Mutating a minibinder against a Nudix hydrolase domain

The starting design is a 77-residue minibinder, modelled with its third and fourth strands lying against a Nudix hydrolase domain-containing protein from Candidatus Saccharibacteria. All structures and binding outcomes here are computed, and none is measured.

Target sequence: MNVSLESVAKTLLINEKNEVLVLTIGEYKAHPEKSFTPDLPGGRVDPGETSLVAARREMNEEAGIELAEGQFTLAYTKTEFYPKEHKSVSKFLYIARIDTTPEVTVSWEHASYEWMPVENLKSLQLRSFYREAVDYCFETGLV

Starting design: MVKEFRLVVENKGDKEGELGYAVVYIYNENGRKLVELLVFVESGKTASMLLAIPNVERVYMKAEISSDDIEVRLEEL

Folding the sequences together gives this model.
């Protein structure tokens, strides 16, 4: 029995004011429950790239922000297994810190963006992995 | 500094259709867990994943395997 393997990389981008970039998913007909919910910059890792390359690429594509590799820390990973779909998804959360707040240009896939105080992540309605990952970041002092 | 690796999980089993797995843990030089991944691999097959871990000097790997047929390697690129 074959299990397909996918990877997703997302980033907590934190500015000089200790605010994190949060995006709002636009209308998403394939998965309507995700429409207009909070999201972090990031997405699927393409074949042949690392999760870090994907995180950097997605940050540029979704927010118009270019980051250096040295600005990232790998904070948390976990694999989620979907037995009915014969699929596993390895999820990577990075933290990246910046010294100045850049201009954000959201892609067509997102409705809006917000620089949110990092403390507000404690109550933000995130999908279960990112809820778990963010809680880990607070518990360990990464944020 | 970014360290790049190929994580390789090989299943040397010969029972057709049998699924094996590894849980892979990677830690930094200070003992902080950076990676916890579950990798499934069918008998006779090999799975791999490219990892890039920023801001580490050295990493340490541990693996929990479903059977002795499973081999796990972390190959620095």
């Amino acid at each position: 029995m074959n299990v397909s393997l996918e990877s997703v990389a997302k980033t907590l981008l934190i500015n000089e004011k200790n605010e994190v970039l949060v995006l709002t998913i636009g209308e998403y007909k394939a998965h309507p429950e995700k429409s207009f919910t909070p999201d972090l910059p990031g997405g699927r890792v393409d074949p042949g790239e690392t999760s870090l390359v994907a995180a950097r690429r997605e940050m540029n594509e979704e927010a118009g922000i270019e980051l250096a590799e040295g600005q990232f820390t790998l904070a948390y990973t976990k694999t989620e297994f979907y037995p009915k779909e014969h699929k596993s998804v390895s999820k990577f959360l990075y933290i990246a810190r910046i010294d100045t707040t850049p201009e954000v240009t959201v892609s067509w896939e997102h409705a809006s963006y917000e620089w949110m105080p990092v403390e507000n992540l404690k109550s933000l309605q995130l999908r279960s992995f990112y809820r778990e990952a963010v809680d880990y970041c607070f518990e360990t002092g990464l944020v | 500094m970014v360290k790049e690796f190929r994580l390789v999980v090989e299943n040397k089993g010969d029972k057709e259709g049998e699924l094996g797995y590894a849980v892979v843990y990677i830690y930094n030089e200070n003992g902080r867990k950076l990676v916890e991944l579950l990798v499934f691999v069918e008998s006779g097959k090999t799975a791999s994943m490219l990892l890039a871990i920023p801001n580490v000097e050295r990493v340490y790997m541990k693996a929990e395997i479903s059977s002795d047929d499973i081999e796990v390697r972390l190959e620095e690129l």

The binder's third strand hydrogen-bonds to target Thr77 and Thr79, while its fourth crosses target Gly48, Thr50, Leu52, Phe92 and Tyr94. Binder Gly17 and Leu19 meet the target's N-terminus. Each mutant carries one mutation in the binder and is compared with the parent sequence, the best design up to that point.

Mutant 1. Q: Binder Ala52, in the fourth strand, rests against target Thr50 and Leu52. What does p.Ala52Val do? A: The mutant scores below the parent sequence, which is kept. It has no reliable predicted placement on the target, suggesting that valine's extra methyl groups lack room.

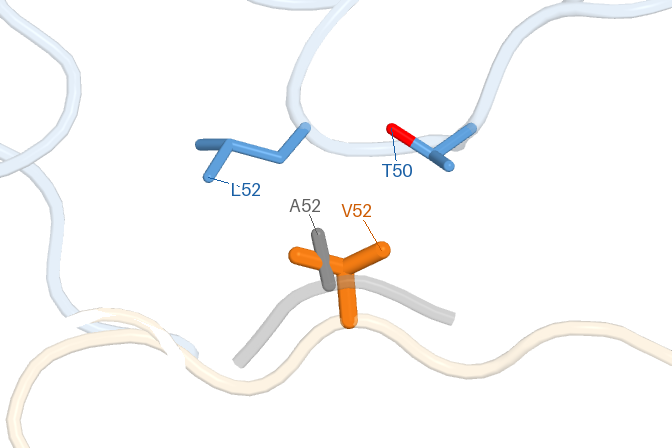
The site of p.Ala52Val, with the old side chain in gray, the new one in orange, and target Thr50 and Leu52 in blue. Only one of the repeated predictions is pictured each time, with dashes for its possible hydrogen bonds; some don't hold up in repeat predictions, and the text doesn't count them.

Mutant 2. Q: Binder Glu36, in the third strand, makes a backbone hydrogen bond with target Thr77. How does p.Glu36Leu fare? A: It scores below the parent and is dropped. Its binding arrangement is uncertain. Leucine could offer the same backbone bond, so the loss of a polar, acidic side chain is the likelier cause.

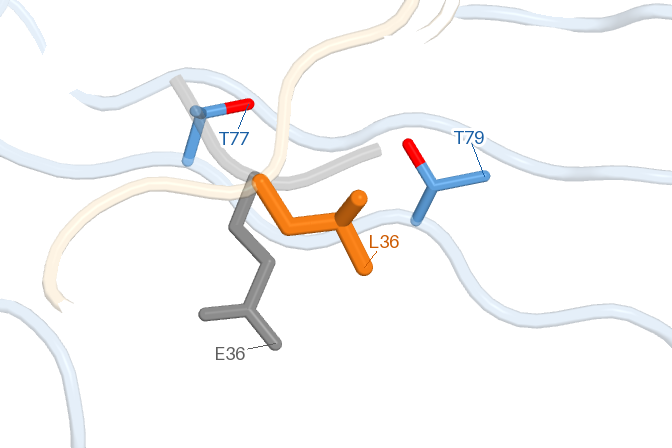
A close view of p.Glu36Leu with target Thr77 and Thr79.

Mutant 3. Q: Binder Leu51, in the fourth strand, leans on target Phe92. What follows from p.Leu51Ile? A: This mutant scores far above the parent and replaces it. Isoleucine still meets Phe92, while binder Leu37 gains contact with target Thr77. Binder Glu4 now touches target Thr50, though it also nears the like charge of target Glu69. Isoleucine branches at its beta carbon and favors strands, so it may seat this part of the binder better.

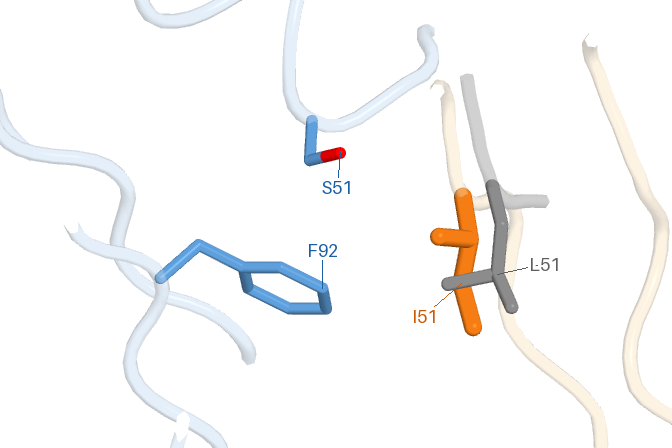
Target Ser51 and Phe92 beside p.Leu51Ile.

Mutant 4. Q: Binder Leu19, in the second strand, makes a hydrophobic contact with target Val3. What happens with p.Leu19Val? A: The result scores far below the parent, so leucine stays. Valine lies against target Met1 instead, and its shorter side chain probably cannot reach Val3.

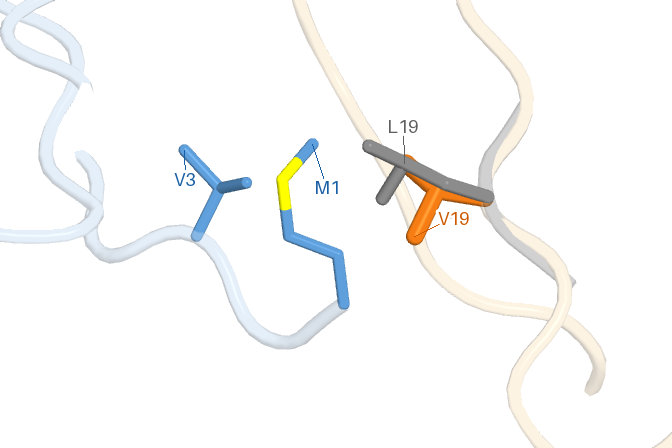
The mutation p.Leu19Val near target Met1 and Val3.

Mutant 5. Q: Binder Leu50, in the fourth strand, lies along target Gly48, Glu49 and Thr50 and shares a backbone hydrogen bond with target Ser51. What is the effect of p.Leu50Arg? A: It scores far below the parent and is discarded. The prediction settles on no clear complex. Although arginine might pair with Glu49, its long, charged side chain seems a poor substitute for leucine's compact fit against this loop.

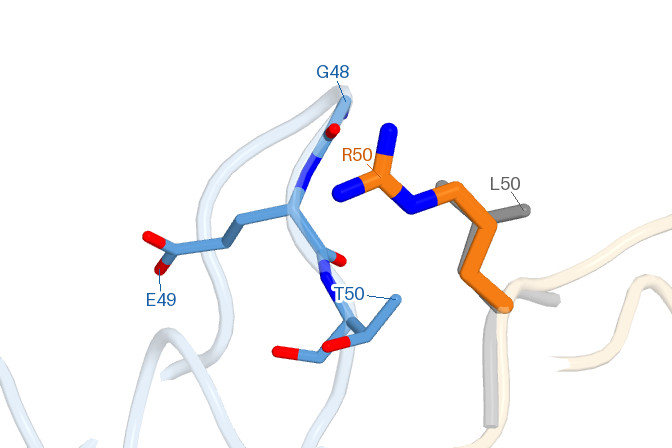
The p.Leu50Arg mutant overlaid on the parent's pose, with target Gly48, Glu49 and Thr50.

Mutant 6. Q: Binder Gly17, in a loop, hydrogen-bonds to target Met1, backbone to backbone. How does p.Gly17Tyr compare? A: The two score about level, and the parent is retained. The bond survives, while binder Met49 loses contact with target Leu5. The ring appears to be tolerated without adding anything, as suits a contact made by the backbone.

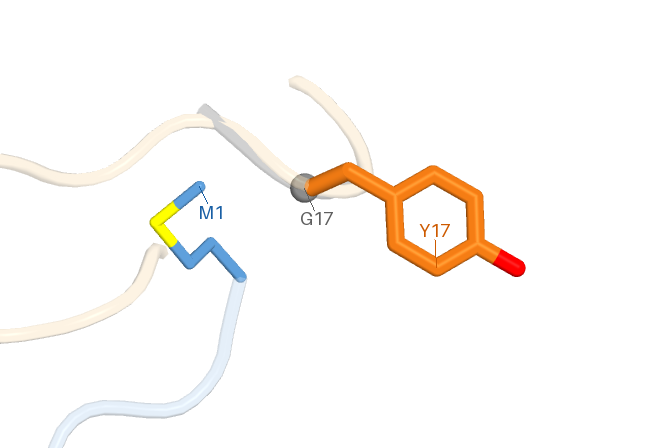
Target Met1 and the site of p.Gly17Tyr.

Mutant 7. Q: Binder Leu19 sits against target Val3. What does p.Leu19Ile bring? A: This one scores below the parent and is set aside. Isoleucine loses Val3 and only grazes target Met1. It matches leucine in size, so shape probably matters: both beta-branched replacements miss the contact that leucine makes.

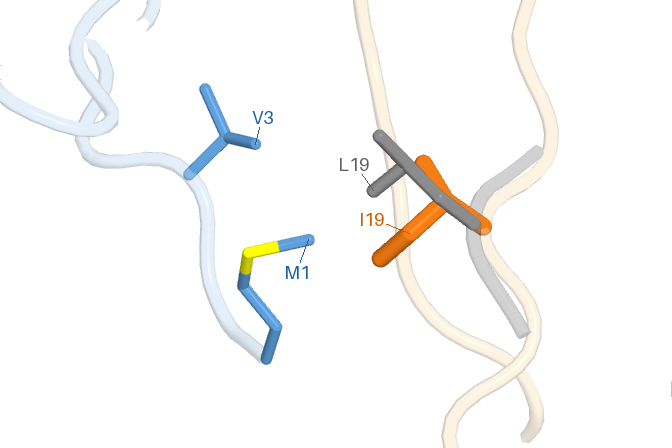
A close view of p.Leu19Ile with target Met1 and Val3.

Mutant 8. Q: Binder Ser48, in the fourth strand, just brushes target Leu5. What comes of p.Ser48Glu? A: It scores on a par with the parent, which stays. Glutamate finds no lasting partner on the target, and binder Asn55 loses its hydrogen bond to target Gly70. Position 48 seems too peripheral for the added charge to matter.

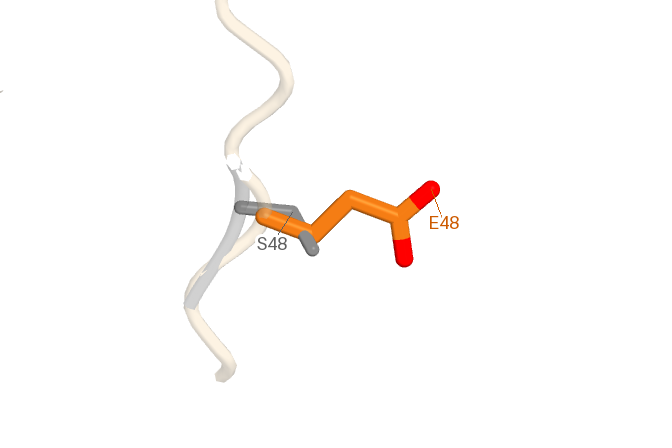
The site of p.Ser48Glu, with no target residue near enough to draw.

Mutant 9. Q: Binder Ala52 touches target Thr50 and Leu52 and, in the current parent, makes backbone hydrogen bonds with target Ser51 and Tyr94. How does p.Ala52Asn fare? A: The mutant scores far below the parent and is not kept. No dependable docking emerges. Polar asparagine and nonpolar valine both do poorly here, which points to bulk as the shared problem.

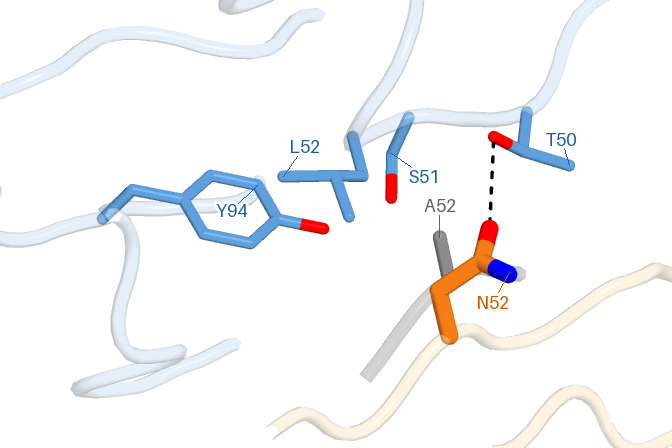
The mutation p.Ala52Asn among target Thr50, Ser51, Leu52 and Tyr94.

Mutant 10. Q: Binder Pro54, at the end of the fourth strand, nestles among target Leu52, Phe72, Thr73 and Tyr94. What does p.Pro54Ser do? A: Scoring far below the parent, it is dropped. Where this mutant would sit is unclear. Serine lacks both proline's nonpolar ring and its backbone rigidity, and either could matter in this largely hydrophobic patch.

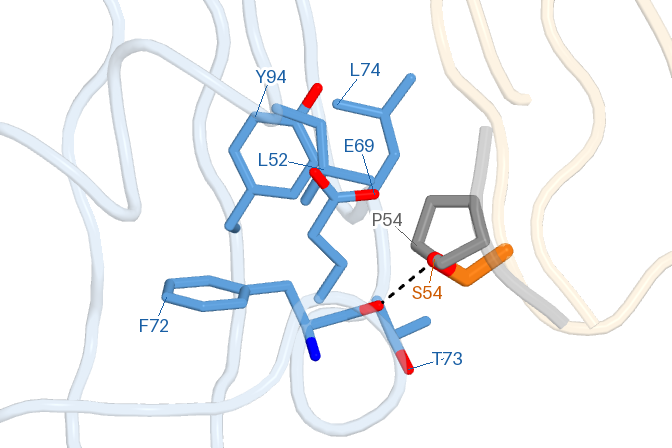
Target Leu52, Phe72, Thr73 and Tyr94 around p.Pro54Ser.

Mutant 11. Q: Binder Asn55, in the following loop, hydrogen-bonds to the backbone of target Gly70 and Phe72. What happens with p.Asn55His? A: It scores above the parent and is carried forward alongside Ile51. Histidine keeps both bonds and also presses against Gly70, while binder Met49 loses contact with target Leu5. The ring likely helps by adding contact surface while still supplying a hydrogen-bond donor.

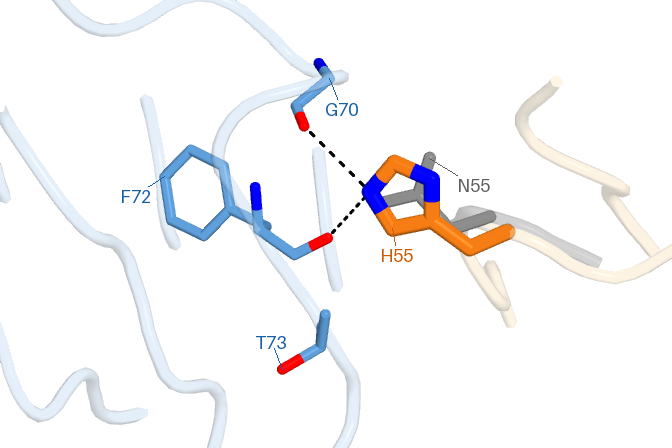
A close view of p.Asn55His with target Gly70, Phe72 and Thr73.

Mutant 12. Q: Binder Glu42, in the third strand, lightly touches target Met1 and Asn2. What follows from p.Glu42Val? A: The mutant scores far below the parent, so glutamate remains. Valine makes the same faint contacts, which leaves the drop unexplained.

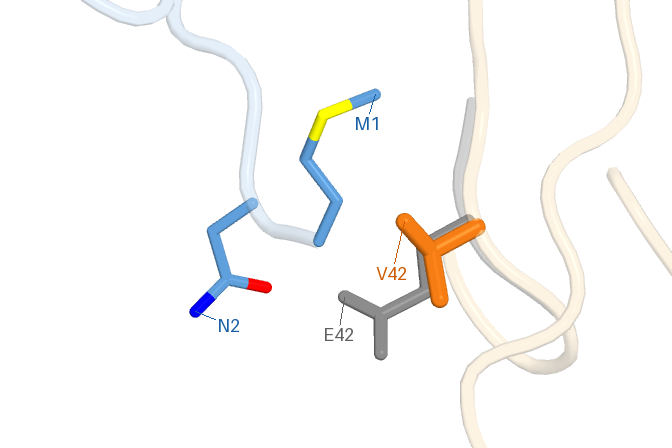
Target Met1 and Asn2 beside p.Glu42Val.

Mutant 13. Q: Binder Glu18, in a loop, skims target Met1. What is the effect of p.Glu18Ala? A: It scores much the same as the parent and is not adopted. Alanine makes no consistent contact with the target, while binder Ile53 picks up target Leu74. The glutamate side chain apparently contributes little.

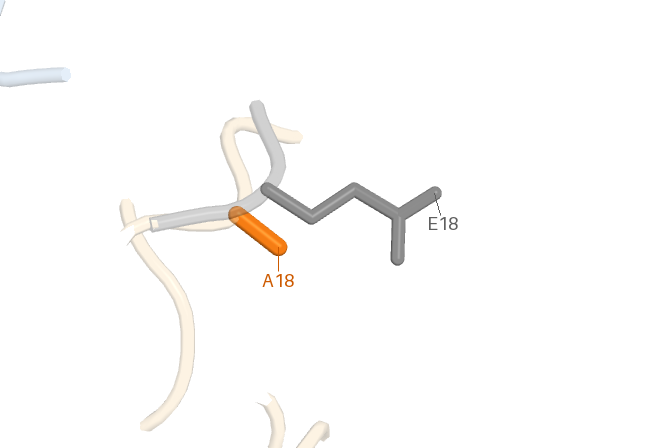
The site of p.Glu18Ala, with no target residue within drawing range.

Mutant 14. Q: Binder Ala52 now touches target Leu52 and keeps its backbone hydrogen bonds with target Ser51 and Tyr94. How does p.Ala52Gly compare? A: This mutant scores above the parent and takes its place, retaining Ile51 and His55. Glycine preserves both bonds and gives up the Leu52 contact, which binder Pro54 regains. Removing the methyl group may let the strand settle more comfortably against the target, consistent with the results for valine and asparagine.

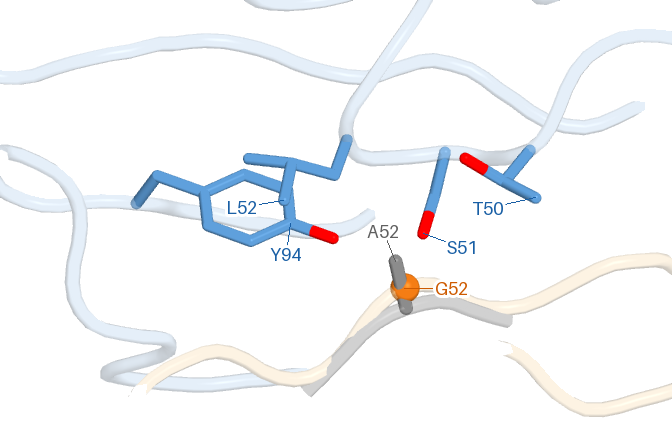
The mutation p.Ala52Gly with target Thr50, Ser51, Leu52 and Tyr94.

Mutant 15. Q: Binder Glu36 holds its backbone hydrogen bond with target Thr77. What does p.Glu36Asp bring? A: It scores roughly even with the parent, which is kept. The bond persists, and binder Met49 gains contact with target Phe92. Taken with the leucine result, this suggests that acidic or polar character matters more here than length.

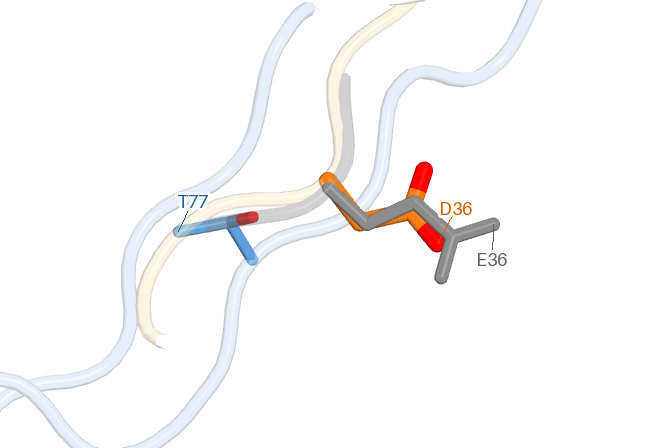
Target Thr77 beside p.Glu36Asp.

Mutant 16. Q: Binder Gly52 makes backbone hydrogen bonds with target Ser51 and Tyr94. What comes of p.Gly52Ile? A: It scores far below the parent, and glycine stays. The mutant cannot be placed on the target with any certainty. As with the other residues larger than alanine, the side chain probably holds the strand away from its hydrogen-bond partners.

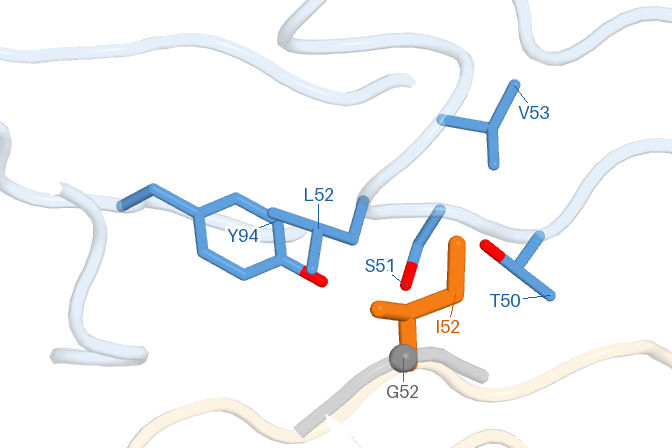
The p.Gly52Ile mutant overlaid on the parent's pose, with target Thr50, Ser51, Leu52, Val53 and Tyr94.

The best design overall is mutant 14, which combines p.Leu51Ile, p.Ala52Gly and p.Asn55His. It scores far above the starting design, and its interface is predicted with confidence.

Final design: MVKEFRLVVENKGDKEGELGYAVVYIYNENGRKLVELLVFVESGKTASMLIGIPHVERVYMKAEISSDDIEVRLEEL

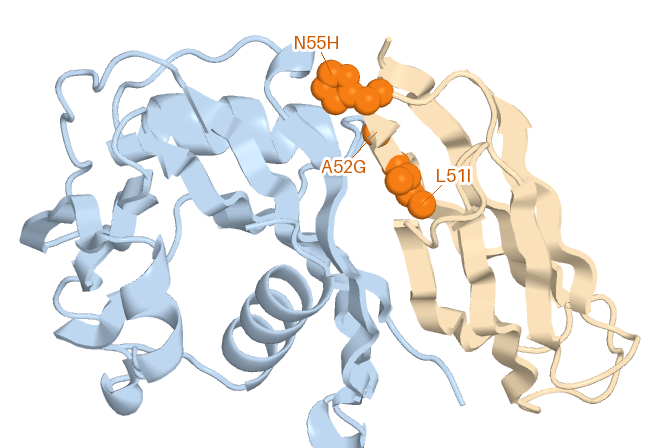
The whole final complex, with the target in pale blue, the binder in pale orange and the side chains that differ from the start as orange spheres.

The predictions suggest that this target wants a close-fitting fourth strand and adjoining loop from its binder. They favor leucine at binder position 50 along target Gly48 to Thr50, isoleucine at 51 against target Phe92, and glycine at 52 for backbone bonds with target Ser51 and Tyr94. They also favor proline at 54 among target Leu52, Phe72 and Tyr94, and histidine at 55 against the backbone of target Gly70 and Phe72.

Elsewhere on the binder, the predictions favor leucine at 19 to reach target Val3, an acidic residue at 36, and glutamate over valine at 42. Binder Leu37, Leu38 and Phe40 add contacts with the target's strands but are untested, while positions 17, 18 and 48 tolerate the one change tried at each. The changes to avoid for predicted binding are anything larger than alanine at 52, beta-branched residues at 19, leucine at 36, arginine at 50 and serine at 54.